# Recognizing a helical surface of RecX with a nanobody

The site on the regulatory protein RecX from Dialister pneumosintes posed a mixed chemical problem. Its helices displayed leucines and aromatic rings beside charged side chains, so a binder had to cover nonpolar surface while accommodating groups that prefer water.

Target sequence: MKKLNKKPFDVALYLLGYRALSEYEIENKLKQKEYEKDEIEETIKKLKYYGYINDEQLGDEVFYSLKQRKVYGDSYIHSKLKYRGLSSNLHLSVSEEMEFAKNVINTKLHITNVDIKTKRKVAGFLSRRGFRTTVIYLILEKLKDNKFTK

Starting nanobody: EVQLQASGGGFVQPGGSLRLSCAASGYILRRFDMGWFRQAPGKEREFVSAIGRGSSGTTYYADSVKGRFTISRDNSKNTVYLQMNSLRAEDTATYYCAPVLIDNGEVISTLYDYWGQGTQVTVSS

All structures and binding outcomes here were computed, and none was measured. Numbering runs sequentially along each chain and follows no antibody scheme.

Initially, the binder's CDR1 loop lay along target residues Leu13 to Arg19, CDR2 met Tyr50 to Tyr52, and CDR3 reached both regions. Each round altered the best design so far, called the baseline.

## CDR3 and the target's first helix

Round 1 combined Asp113→Asn and Tyr114→Phe, and the predicted takeaway was that binding held steady. Asp113 had lacked a stable partner and Tyr114 had only grazed target Lys2. Asn113 now brushed target Lys6 and Asp10, while Phe114 settled against Leu13 and Tyr14. Binder Trp115 lost its contacts with that same pair, suggesting that one ring had merely replaced another. Neither change was kept.

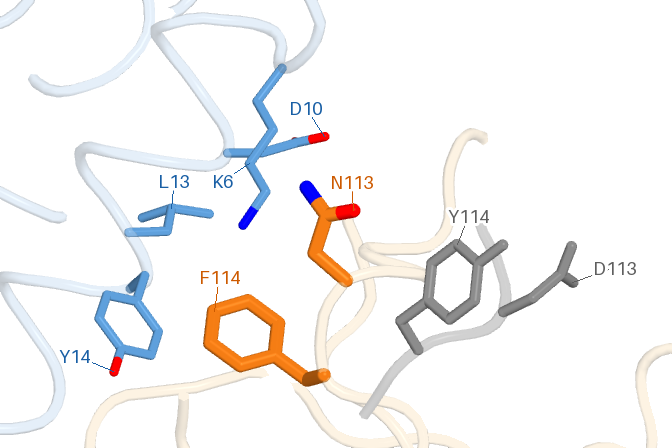
Asp113→Asn and Tyr114→Phe near target Lys6, Asp10, Leu13 and Tyr14, with the old binder overlaid on the new pose, old side chains gray, new ones orange and target residues blue. Dashes in these pictures mark polar contacts in a single prediction; a bond that most other predictions lack is treated as absent in the text.

Round 2 tried Leu111→His, by the model's reckoning a stronger binder than the baseline. Leucine had scarcely reached target Asp10, whereas histidine lay against it and formed a hydrogen bond. Giving the carboxylate a polar partner probably outweighed the loss of binder Tyr112's contact with it. His111 entered the baseline.

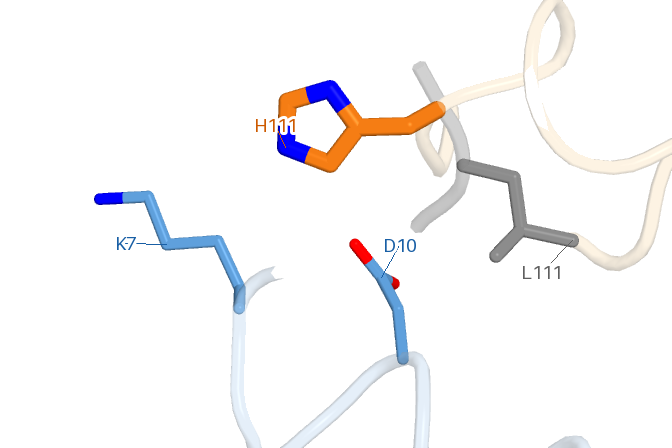
Leu111→His beside target Lys7 and Asp10.

For Leu101→Phe in round 3, the computed binding outlook was strongly negative. Leucine had rested against target Phe9 and Tyr50, and the variant could not be placed with confidence. The larger ring may not have fitted the loop as it then stood, and Leu101 stayed.

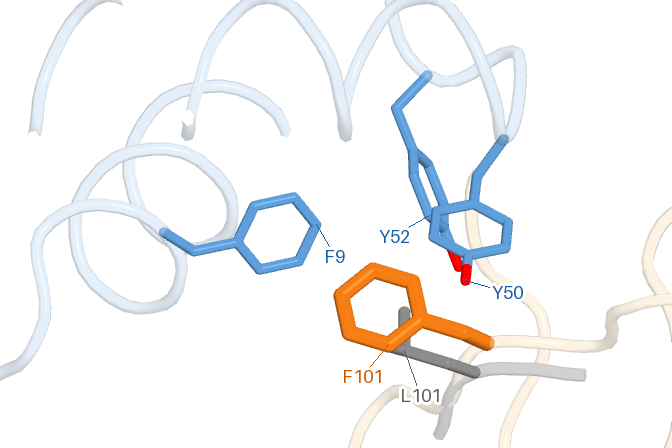
Leu101→Phe with target Phe9, Tyr50 and Tyr52.

## CDR1, CDR2 and the target backbone

When Arg31→Asn was applied in round 4, predicted binding went down. Arginine had hydrogen-bonded to the backbone of target Leu16 and lain along Arg19. Asparagine, apparently too short to do either, only skimmed target Tyr52, and binder Arg53 lost a hydrogen bond to that tyrosine. Arg31 was retained.

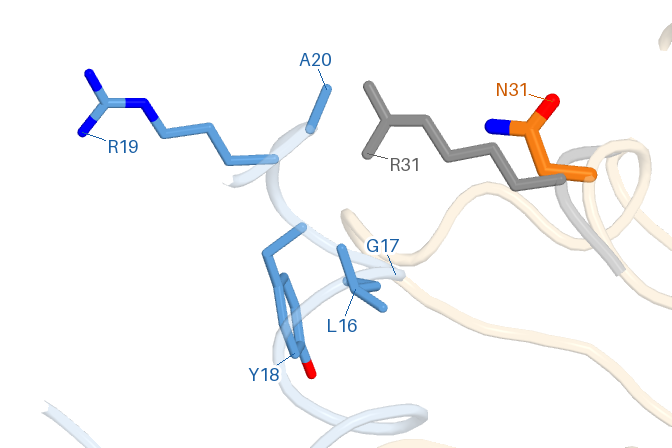
Arg31→Asn beside target Leu16 through Ala20.

As a variant of the baseline, Ile28→Phe in round 5 was modelled as an about equally effective binder. Both residues bonded to target Gly17 backbone to backbone, which requires no particular side chain. The ring added contact with target Tyr18, and binder Asp33 gained a backbone hydrogen bond to target Tyr52. Why these additions brought no benefit was unclear, and Ile28 remained.

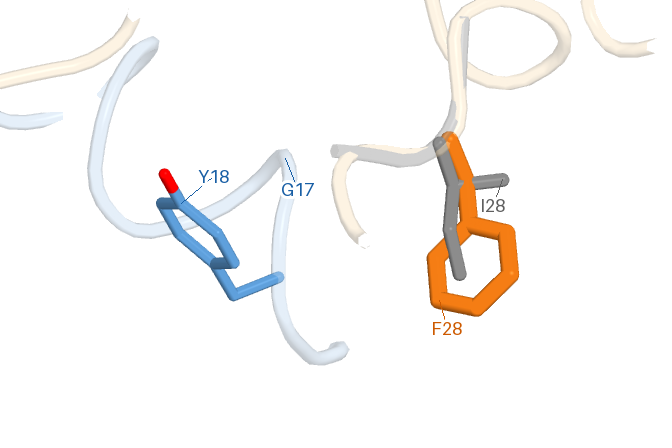
Ile28→Phe with target Gly17 and Tyr18.

With Arg53→Leu in round 6, affinity was expected to fall sharply. Arginine had hydrogen-bonded to the backbone of target Tyr50 and to Tyr52, against which it also rested. No reliable pose emerged for the variant, plausibly because a leucine side chain cannot donate hydrogen bonds. The change was dropped.

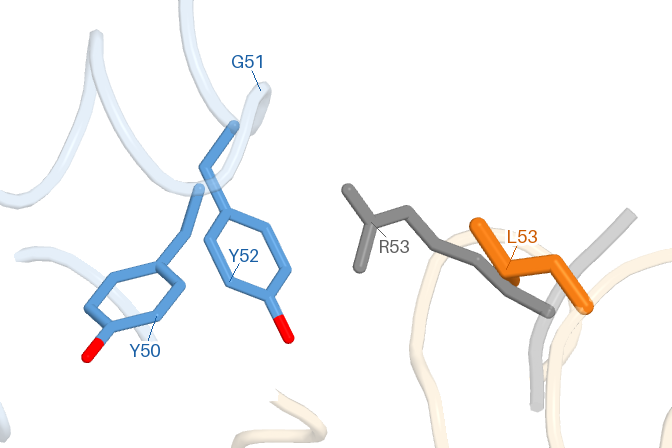
Arg53→Leu with target Tyr50, Gly51 and Tyr52.

Round 7 paired Phe32→Leu with Asp33→Ala, and the takeaway was that predicted binding deteriorated greatly. Phe32 had covered target Leu13, Gly17 and Tyr52, while Asp33 had hardly met Tyr52. The variant had no dependable pose and was discarded, and this round alone could not apportion the loss.

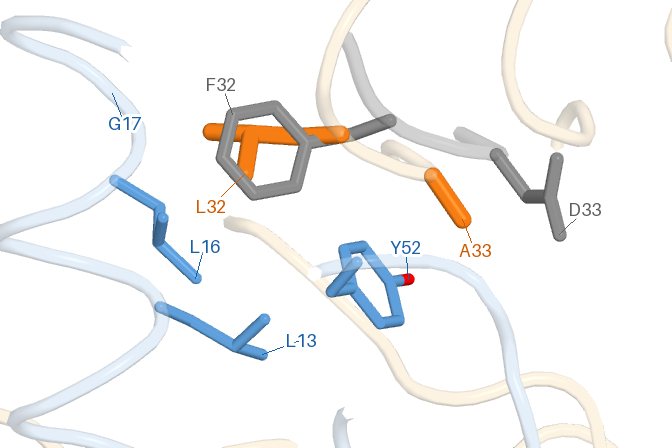
Phe32→Leu and Asp33→Ala with target Leu13, Leu16, Gly17 and Tyr52.

Round 8 tested Phe32→Leu alone, which the model reckoned a far weaker binder than the baseline. Again no confident placement emerged, so removing the ring was sufficient for a large loss. Glycine leaves a shallow hollow on a helix, and phenylalanine probably covered the one at target Gly17 better than leucine could. Phe32 stayed.

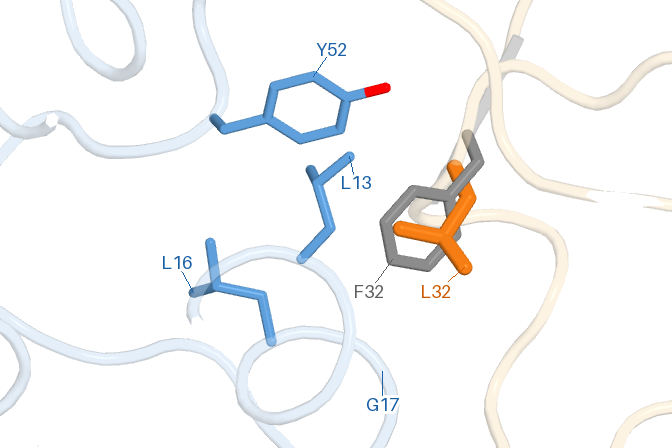
Phe32→Leu with target Leu13, Leu16, Gly17 and Tyr52.

## The tyrosine cluster and the surface around target Asp10

For Arg53→Phe with Asp103→Ile in round 9, the predicted outlook was strongly negative. Asp103 had hydrogen-bonded to target Tyr49 and touched Tyr50, near Arg53's bonds to Tyr50 and Tyr52. Both replacements removed polar groups, a possible reason why the variant found no convincing pose, although their effects could not be separated. Neither was kept.

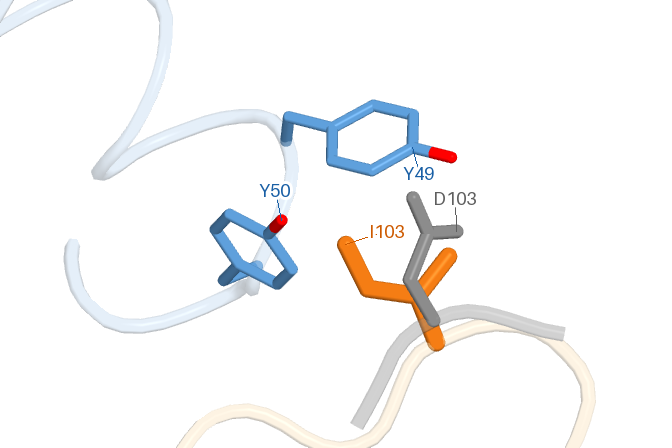
Asp103→Ile near target Tyr49 and Tyr50, with the variant overlaid on the earlier design's pose.

When Tyr112→Phe was applied in round 10, computed binding stayed flat. Neither ring held a steady contact with the target, so the hydroxyl apparently contributed little. The baseline kept Tyr112.

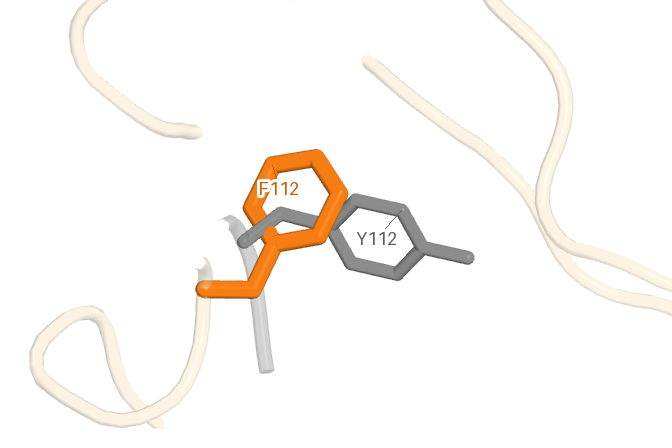
Tyr112→Phe, with no target residue close enough to be drawn.

The round 11 variant, carrying Ser109→Arg and His111→Phe, was predicted to bind more strongly than the baseline. Serine had lacked a stable partner, but Arg109 formed a salt bridge with target Asp10, despite approaching the like charge of Lys7. Phe111 gave up histidine's hydrogen bond and lay against target Asp10 and Leu13. The pair may have divided the polar and nonpolar work, though neither could be credited alone.

Elsewhere, binder Tyr27 moved its hydrogen bond from the backbone of target Leu13 to that of Tyr14, binder Asp103 switched its bond from target Tyr49 to Tyr50, and binder Phe32 left target Tyr52. Both changes entered the baseline.

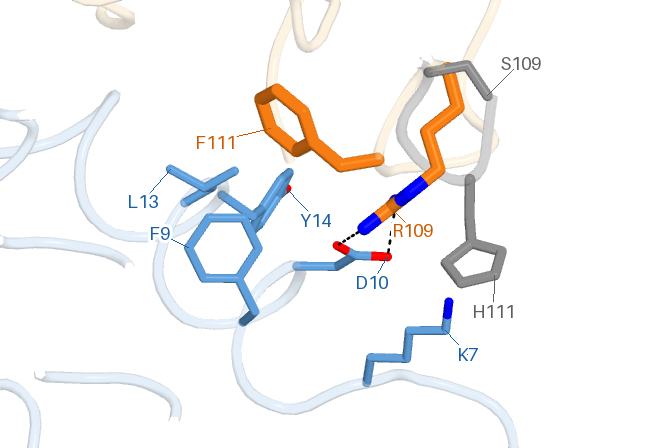
Ser109→Arg and His111→Phe with target Lys7, Phe9, Asp10, Leu13 and Tyr14.

With Leu101→Phe repeated in round 12, affinity was expected to increase. In this baseline leucine touched target Phe9 and Leu13, and the ring kept both while reaching Tyr50 and Tyr52. Binder Phe111 also gained target Tyr14, and binder Arg109 no longer sat close to target Lys7. Since the same change had fared very badly in round 3, Arg109 and Phe111 may have repositioned the loop enough to admit the ring. Phe101 was carried forward.

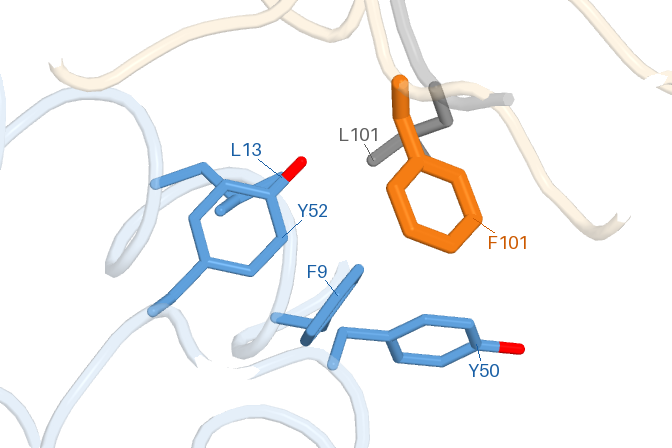
Leu101→Phe with target Phe9, Leu13, Tyr50 and Tyr52.

Round 13 combined Ile28→Asn and Asp103→Pro, and the modelled takeaway was a steep deterioration in binding. Asn28 preserved the backbone bond to target Gly17, while Pro103 touched target Tyr50 without aspartate's hydrogen bond. The binder also lost Arg109's salt bridge, Phe101's contact with target Leu13 and Tyr112's with target Tyr14. Proline's rigid backbone might have distorted CDR3, but neither change was tested alone. Both were dropped.

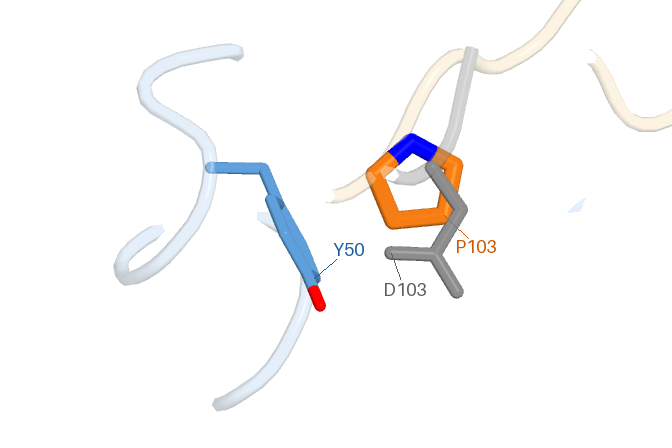
Asp103→Pro beside target Tyr50.

## The rings facing target Tyr14

By the model's reckoning, Phe111→Tyr in round 14 gave a far weaker binder. Phenylalanine had lain across target Asp10, Leu13 and Tyr14, and the variant could not be reliably positioned. Histidine had served here earlier, so polarity alone seemed an unlikely cause; the added hydroxyl may have lacked room or a partner. Phe111 remained.

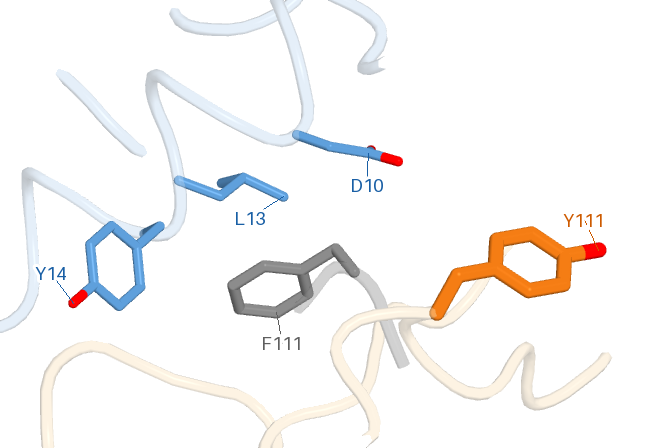
Phe111→Tyr near target Asp10, Leu13 and Tyr14, with the variant overlaid on the earlier design's pose.

For Tyr112→Phe, revisited in round 15, the predicted outlook was neutral. Tyr112 now rested on target Tyr14, and phenylalanine did likewise, suggesting that the ring sufficed. A new salt bridge between binder Asp113 and target Lys6 brought no evident advantage, and the baseline was unchanged.

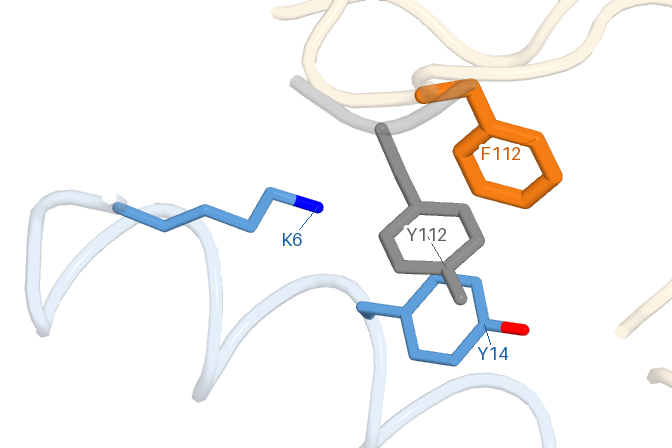
Tyr112→Phe with target Lys6 and Tyr14.

## The whole interface

The best design came from round 12 and carried Leu101→Phe, Ser109→Arg and Leu111→Phe relative to the start. It was predicted to bind far better than the starting nanobody, with moderate confidence in the modelled interface.

Final nanobody: EVQLQASGGGFVQPGGSLRLSCAASGYILRRFDMGWFRQAPGKEREFVSAIGRGSSGTTYYADSVKGRFTISRDNSKNTVYLQMNSLRAEDTATYYCAPVFIDNGEVIRTFYDYWGQGTQVTVSS

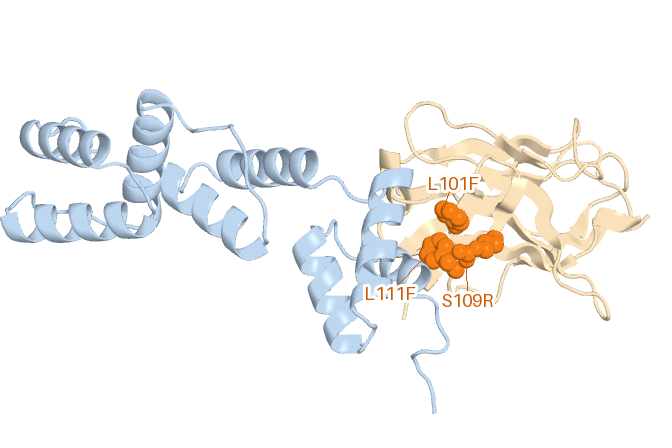
The whole final complex, with the target pale blue, the binder pale orange and the side chains that differ from the start as orange spheres.

The predictions favored aromatic cover of the target's first helix, bordered by polar contacts. Binder Tyr27 and Phe32 lay around target Gly17, binder Phe101 bridged target Phe9 and Leu13 to Tyr50 and Tyr52, and binder Phe111 covered target Leu13 and Tyr14. Phe101 was favored only once Arg109 and Phe111 were present. The favored polar groups were long hydrogen-bond donors at binder positions 31 and 53, reaching the target backbone, and a partner for target Asp10, ultimately Arg109. Binder Asp103 bonded to target Tyr50, although its contribution was never isolated.

The predictions disfavored asparagine at binder position 31, leucine at 32 or 53, tyrosine at 111, and both paired changes that removed Asp103. Phenylalanine at 28 or 112 was tolerated without predicted gain.